Substitutions in a minibinder against an Acidobacteriaceae ester cyclase

The target was ester cyclase from an Acidobacteriaceae bacterium, possibly a single domain of it: MDQSSTNREFVKSHFEAVNGRDVQTVVGNIRPDLYDHELQGDHKNDLRDGAARLQVLMKQIPDLTVDVRDVMADGDRVVVRAVWSGTDLASQRKVEFHGFVQWRIVDGKFAERWSTVTPLADFSNDVDSW

The starting binder was: MELTEEDRRVLEKALEKFRERYNDPTLTIEATKEDGFYFARLVNADGTRAFRLDIDKYGKVFYYIEVEP

Backbone model:
Amino acid sequence: MDQSSTNREFVKSHFEAVNGRDVQTVVGNIRPDLYDHELQGDHKNDLRDGAARLQVLMKQIPDLTVDVRDVMADGDRVVVRAVWSGTDLASQRKVEFHGFVQWRIVDGKFAERWSTVTPLADFSNDVDSW
Amino acid sequence: MELTEEDRRVLEKALEKFRERYNDPTLTIEATKEDGFYFARLVNADGTRAFRLDIDKYGKVFYYIEVEP
């Protein structure tokens, strides 16, 4: 399997792990020296910080699900277009987020991350059009 | 857990971003801190809008939702 196909399958399996609440696999897919352009003050992978944020979200949105709508890979880069959805436990309100995440992959792990993900409530879109 | 002055500075940054985004200088913030995260509630002065925010230790709001006041 070529590099692009391998990296596409890696990213698909990563989101399967997220949906399966396999936090150990999710964290294990990330290099210790990850540079995440979306984090303030710490661009390196701190496995506790990344996993801790996901665990906070999972507690608040126990049914949080990622629907991967498209995966495009070119060499060491993968871009995902996806919708995140669930129910905020405390308020019982439906939550929906959408957007893109790009990674650079080195030695089968995430090395660099860019993203733009925003609540669907900021747009007059429905989740099916994403 | 009792909030430090550094904690209050982090919360003030998030509050100012929301005041600007919603054009509402009357928003106020209250929060608790747990495991390096801030769990915050914002409410405007007339009690007609409220938000819940999750804020990381660096001050980034990584989740928010508008809720009933």

All structures and binding changes here came from computational prediction, and none was measured.

1. D54E and Y63I, in the binder's third and fourth strands, together gave a far poorer predicted binder than the start. Asp54 had hydrogen-bonded to target Gln60, while Tyr63 had rested against target Leu57, Ile61, Val95 and Phe97 and hydrogen-bonded to Asp88. The mutant could not be placed reliably on the target. Isoleucine lacks both the reach and the hydroxyl of tyrosine, a plausible cause, but the longer acid at 54 may also have contributed.

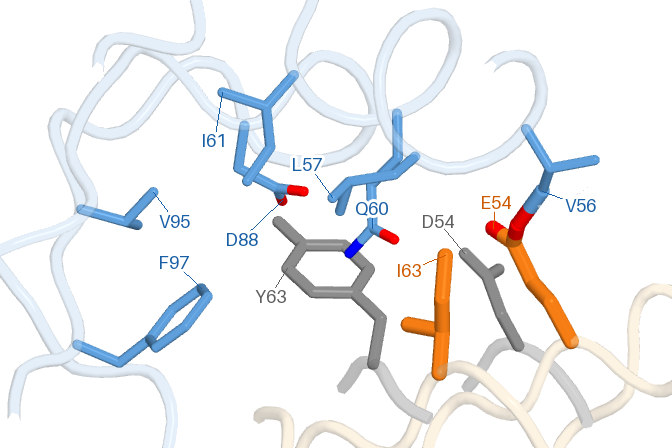
D54E and Y63I near target Leu57, Gln60, Ile61 and Asp88, with old side chains in gray, new ones in orange and target residues in blue. These views use one predicted model apiece and draw its polar contacts as dashes; the description keeps to bonds found in a majority of the models.

2. Y64L, in the fourth strand, was predicted to be neutral. Tyr64 had lain against target Pro119, whereas leucine only grazed Leu120 and Ala121, and the binder's Tyr63 also lost its contact with target Phe97. Aromatic rings often pack well on proline, but this pairing apparently added little. The starting design remained the running best.

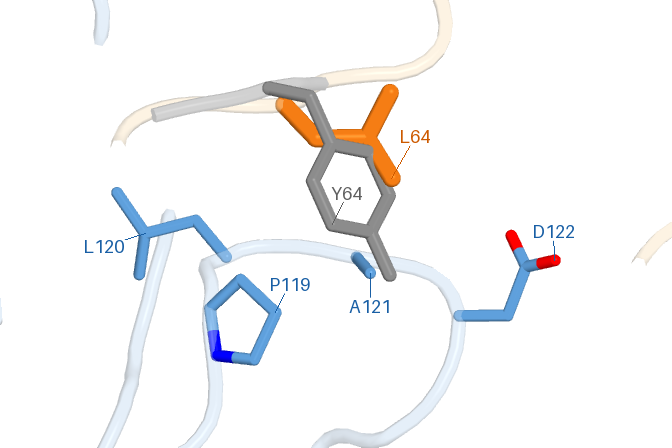
Y64L beside target Pro119, Leu120, Ala121 and Asp122.

3. R21S, in the first helix, left the modelled interface about as good as before. Arg21 had formed a salt bridge with target Asp122, and the short serine made no consistent contact with the target. Ion pairs exposed to water often yield little net energy, which may be why this one was dispensable. With nothing gained, Arg21 was kept.

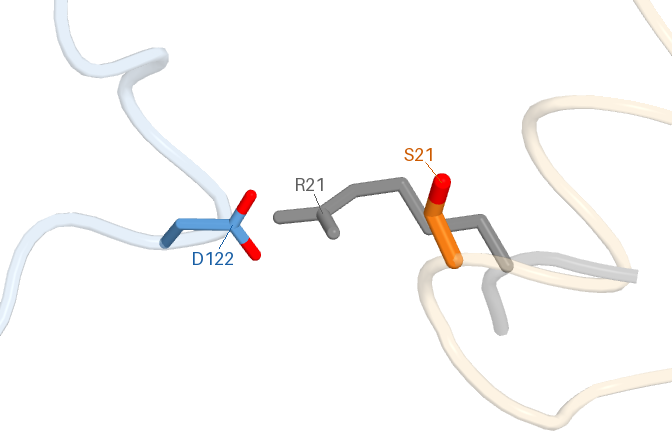
R21S and target Asp122.

4. With F62M, in the fourth strand, the modelled interface deteriorated sharply. Phe62 had packed against Arg53, Val56 and Leu57 on a target helix, and with methionine there was no dependable bound arrangement. Since methionine is also hydrophobic, greasiness alone seemed insufficient: the surface probably needed the broad, rigid face of a ring.

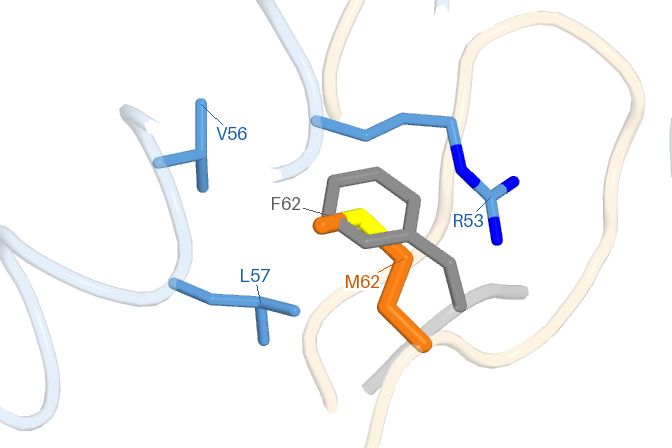
F62M against target Arg53, Val56 and Leu57.

5. I65K in the fourth strand, combined with V67L in the loop after it, was strongly disfavored by the calculation. Ile65 had packed on target Asp88, and Val67 had only brushed target Ser91 and Arg93. No trustworthy complex emerged, even though lysine could in principle pair with Asp88. Losing a compact, branched residue well suited to a strand may have mattered, but the two substitutions were not tested separately.

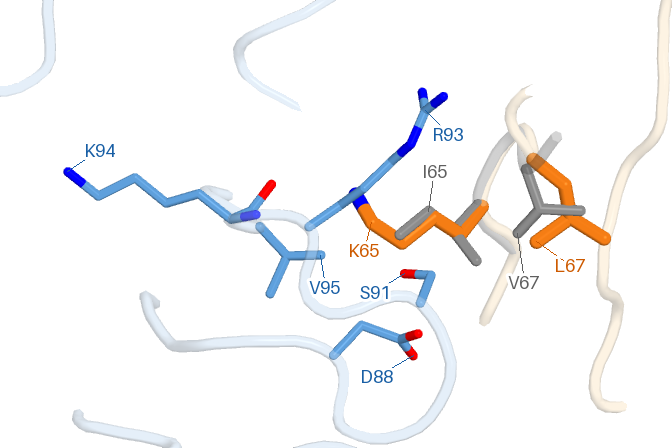
I65K and V67L, laid onto the earlier design's pose, near target Asp88, Ser91, Arg93 and Val95.

6. F62R was expected to reduce affinity greatly. As with methionine at this strand position, the packing of Phe62 on target Arg53, Val56 and Leu57 gave way to an uncertain placement of the binder. Arginine would bring a positive charge to a largely nonpolar patch beside another arginine. Both replacements were also flexible and nonaromatic, so the missing ring was the simplest shared explanation.

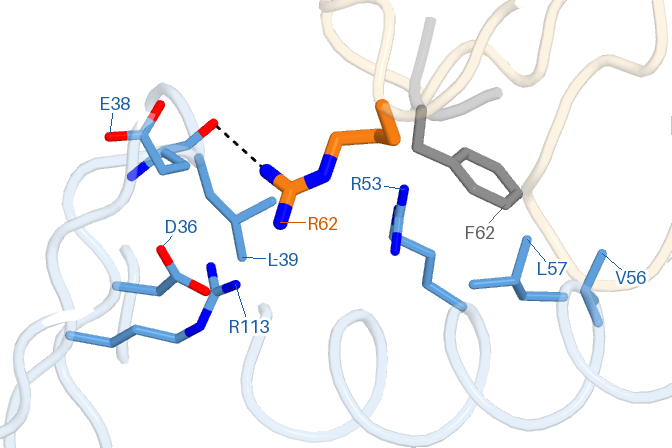
F62R with target Glu38, Leu39, Arg53, Val56 and Leu57.

7. R52K, in the third strand, made no appreciable difference to predicted binding. Lysine preserved the salt bridge that Arg52 had made with target Asp88 and added a hydrogen bond to Gln60, while the binder's Lys60 picked up a salt bridge with target Glu38. Either long, basic side chain evidently served here, and the extra polar contacts brought no advantage. Arg52 stayed.

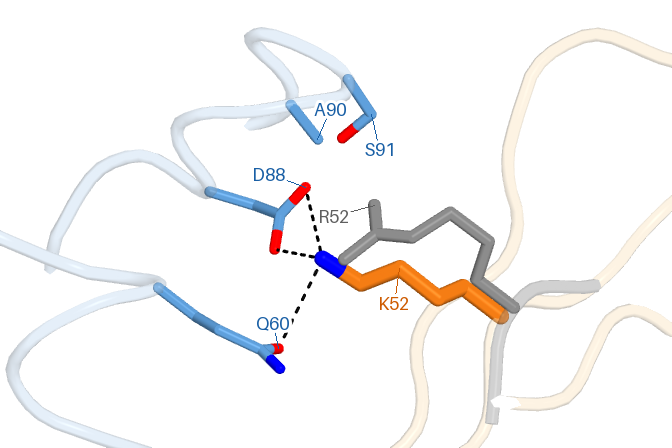
R52K between target Gln60 and Asp88.

8. D54N, in the third strand, produced a better predicted binder. Aspartate and asparagine both hydrogen-bonded to target Gln60, so the contacts alone did not explain the gain. One possibility is that a neutral amide of nearly the same shape kept the bond while costing less than a carboxylate to pull out of water. This mutant became the running best, and Asn54 was carried forward.

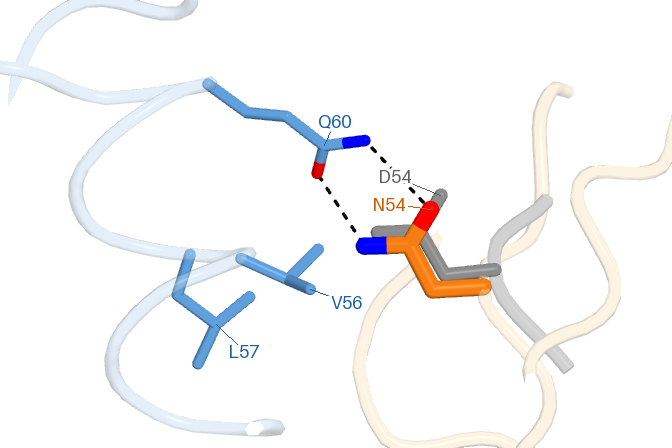
D54N near target Val56, Leu57 and Gln60.

9. Y63E, in the fourth strand, was predicted to be highly deleterious. In the running best, Tyr63 had packed on target Leu57, Ile61 and Phe97 and hydrogen-bonded to Asp88. The binder shifted, leaving glutamate only skimming target Leu39. Binder Phe62 came off target Leu57, although Ile65 reached Phe97. An acid was probably a poor match for both the hydrophobic patch and Asp88, and it supplied no ring to fill the site.

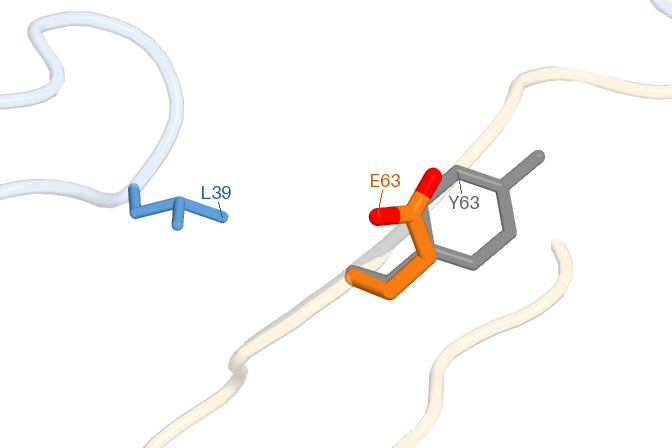
Y63E near target Leu39, with the old binder laid onto the new pose.

10. The fourth-strand pair Y64R and I65E was disfavored by the calculation. Arg64 kept the tyrosine's contact with target Pro119, adding a hydrogen bond to Thr118 and a salt bridge with Asp122. Ile65 had packed on target Asp88, Arg93 and Val95; glutamate retained Val95 and paired with Arg93, but sat close to the like charge of Asp88. Binder Tyr63 also gained contact with target Gln60. Repulsion from Asp88 may have outweighed the new bonds, though neither substitution was isolated.

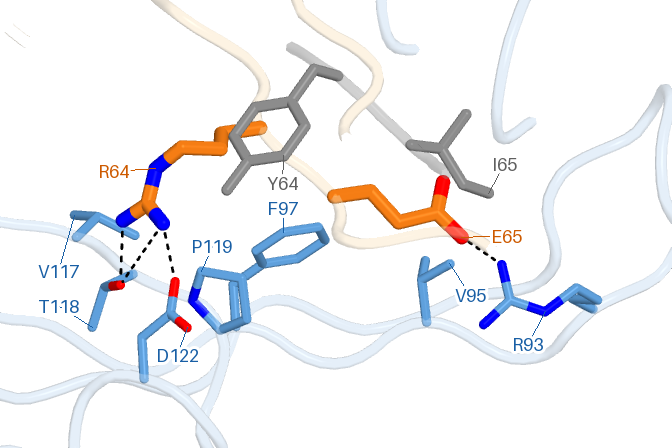
Y64R and I65E among target Arg93, Val95, Thr118, Pro119 and Asp122.

11. I65Y alone made a much poorer predicted binder. From the same fourth-strand position, tyrosine hydrogen-bonded to target Asp88 and packed on Asp88, Ser91 and Arg93, and binder Tyr63 again touched target Gln60. However, the isoleucine's contact with target Val95 was gone. Taken with the lysine and glutamate mutants, this suggested that the site preferred a compact, nonpolar side chain to a longer one offering polar bonds.

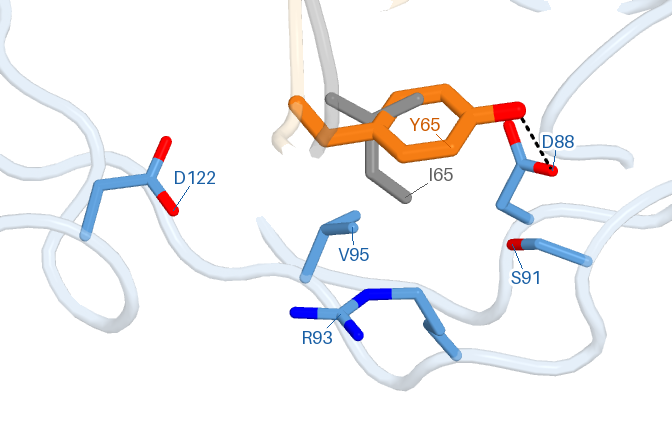
I65Y with target Asp88, Ser91, Arg93 and Val95.

12. When R52Y in the third strand was combined with G59Q in the following loop, the modelled interface deteriorated badly. Tyr52 gave up the salt bridge with target Asp88 to pack on and hydrogen-bond to Gln60, and binder Asn54 lost its own bond to that residue. New packing of binder Tyr58 on target Asp49, and of Tyr63 on Gln60 and Leu120, did not compensate. Position 59 had no stable target contact either way, but replacing a loop glycine can strain a turn, so either substitution could have been responsible.

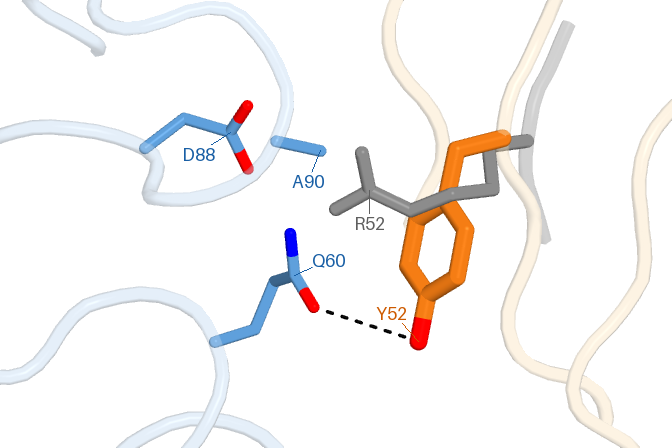
R52Y near target Gln60, Asp88 and Ala90.

13. K13F in the first helix, together with the loop substitution D56S, was expected to reduce affinity. Lys13 had only grazed target Gln40, and phenylalanine found no regular partner. Asp56 had formed a salt bridge with target Arg53, whereas serine made only glancing contact with Asp49 and Arg53. Binder Lys57 also lost its salt bridge to target Asp49. Disruption of these neighboring ion pairs seemed the likelier cause, although an effect of Phe13 could not be excluded.

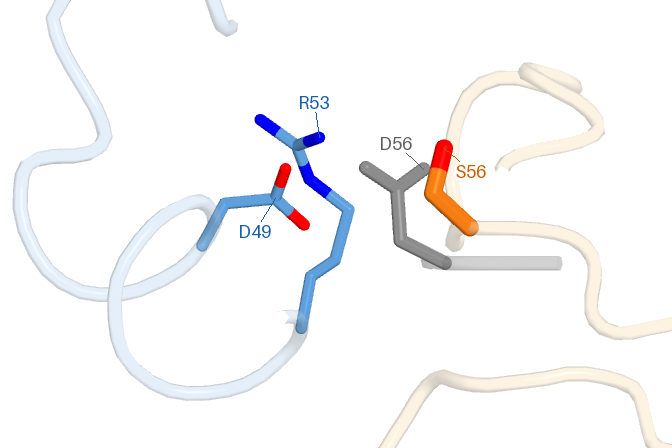
D56S beside target Asp49 and Arg53.

14. K60I, in the loop before the fourth strand, was neither favored nor disfavored by the calculation. Lysine had packed on target Leu39, and isoleucine did the same. The hydrocarbon part of either side chain could presumably supply that contact, with little need for the charge. The running best kept Lys60.

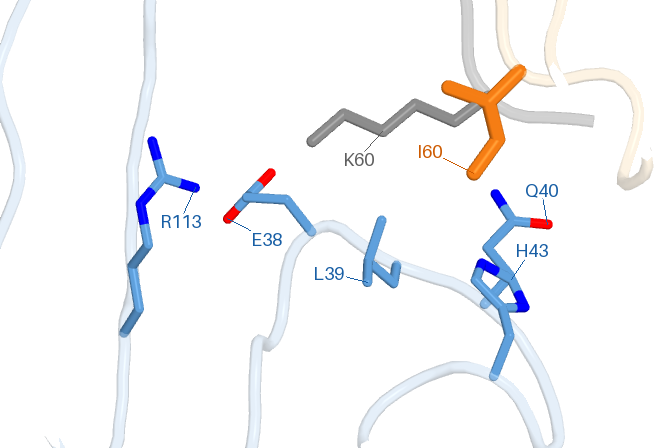
K60I near target Glu38, Leu39 and Gln40.

15. F39L, in the second strand, was predicted to be deleterious. Phe39 had packed on target Val56, but leucine lost that contact and merely brushed Gln60. The smaller side chain probably could not span the gap to the target helix, leaving its nonpolar surface less well covered. Phe39 was retained.

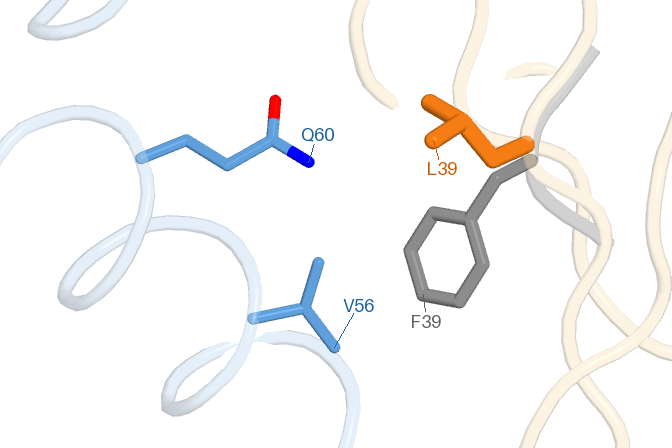
F39L opposite target Val56 and Gln60.

16. F37L in the second strand, paired with the loop substitution Y58K, was expected to enhance affinity. Phe37 had packed on target Ala52, Arg53 and Val56, which leucine touched only lightly, and binder Phe62 lost contact with Val56. Meanwhile, Lys58 exchanged the tyrosine's hydrogen bond to target Asp49 for a salt bridge with Asp42 and a hydrogen bond to the Lys44 backbone. A long cation reaching this target loop was a plausible source of the gain, but only the pair was tested. Both substitutions entered the running best.

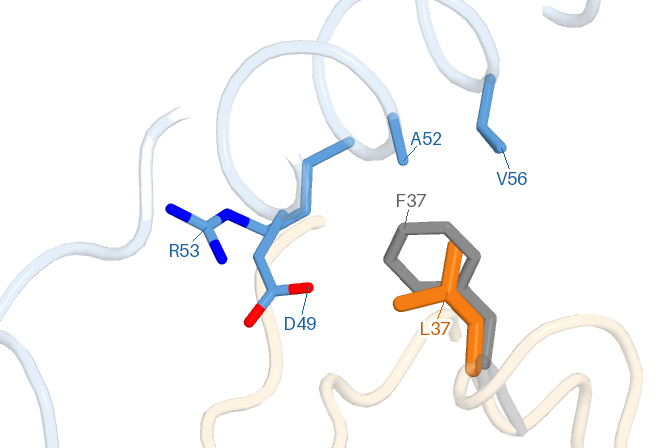
F37L against target Asp49, Ala52, Arg53 and Val56.

17. K60L in the loop and E66R in the fourth strand were jointly predicted to be neutral. Lys60 now made only light contact with target Glu38 and Leu39, and leucine was similarly marginal against Leu39 and Arg53. Position 66 hydrogen-bonded to target Arg93 through the backbone both before and after. A main-chain bond need not depend on the side chain, which may explain why charge reversal was tolerated. Neither substitution was kept.

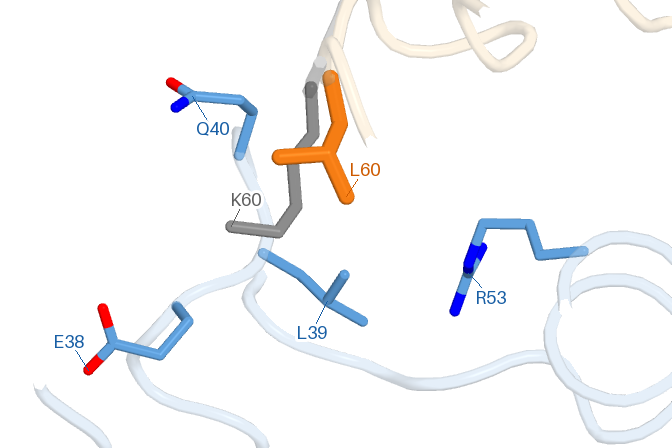
K60L near target Glu38, Leu39, Gln40 and Arg53.

18. N54S and Y63M, in the third and fourth strands, were heavily disfavored by the calculation. Ser54 preserved the hydrogen bond to target Gln60. Methionine, however, retained only Leu57 of the tyrosine's target partners, losing Ile61, Val95 and the hydrogen bond to Asp88. The binder shifted, with Asp56 now packing on target Arg53 and Phe62 on Val56. Loss of Tyr63 was the likelier cause, in keeping with the earlier mutants there, though serine's share was unknown.

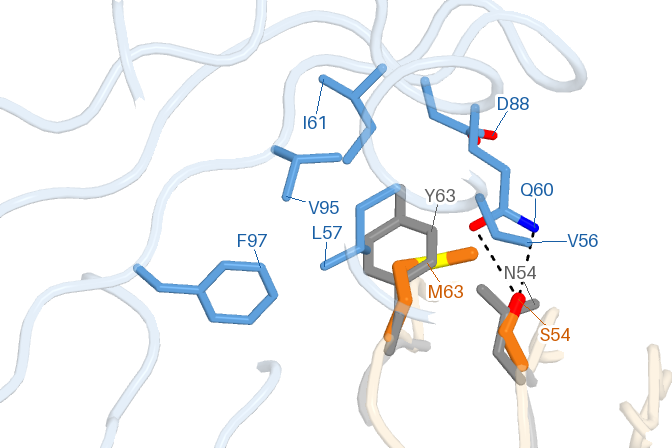
N54S and Y63M among target Leu57, Gln60, Ile61, Asp88 and Val95.

The best design overall was mutant 16, which carried F37L, D54N and Y58K. It was a better predicted binder than the start, with a confidently modelled interface: MELTEEDRRVLEKALEKFRERYNDPTLTIEATKEDGLYFARLVNADGTRAFRLNIDKKGKVFYYIEVEP

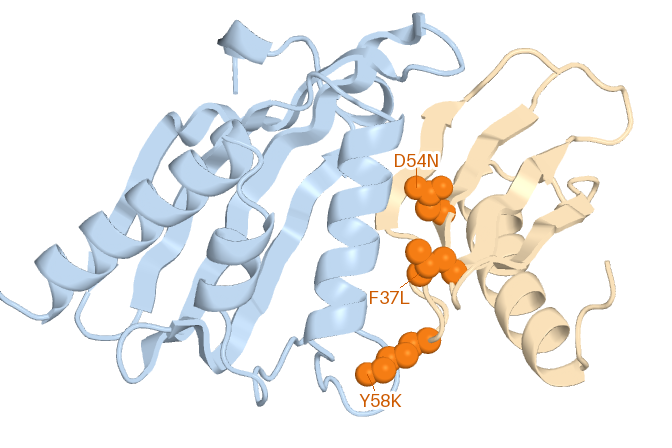
The whole final complex, with the target in pale blue, the binder in pale orange and the side chains that differ from the start as orange spheres.

For this target, the predictions favored an interface built around the binder's fourth strand. That meant an aromatic ring at 62 against target Arg53 and Leu57, a tyrosine at 63 that covered Leu57, Ile61 and Val95 while bonding to Asp88, and a compact isoleucine at 65 against Asp88, Arg93 and Val95. Phenylalanine at binder position 39 completed the packing on target Val56.

Around this core, the calculation preferred neutral asparagine to aspartate at binder position 54, facing target Gln60, and accepted either arginine or lysine at 52, facing Asp88. With less certainty, it favored binder Asp56 and Lys57 opposite target Arg53 and Asp49, and Lys58 toward Asp42, the last tested only alongside Leu37. Binder positions 21, 60, 64 and 66 tolerated the replacements in the neutral mutants.

The predictions argued against removing the rings at binder positions 39, 62 and 63, against an acid at 63, and against bulk or, more tentatively, charge at 65. New hydrogen bonds and salt bridges did not rescue predicted binding in any mutant that altered these core residues.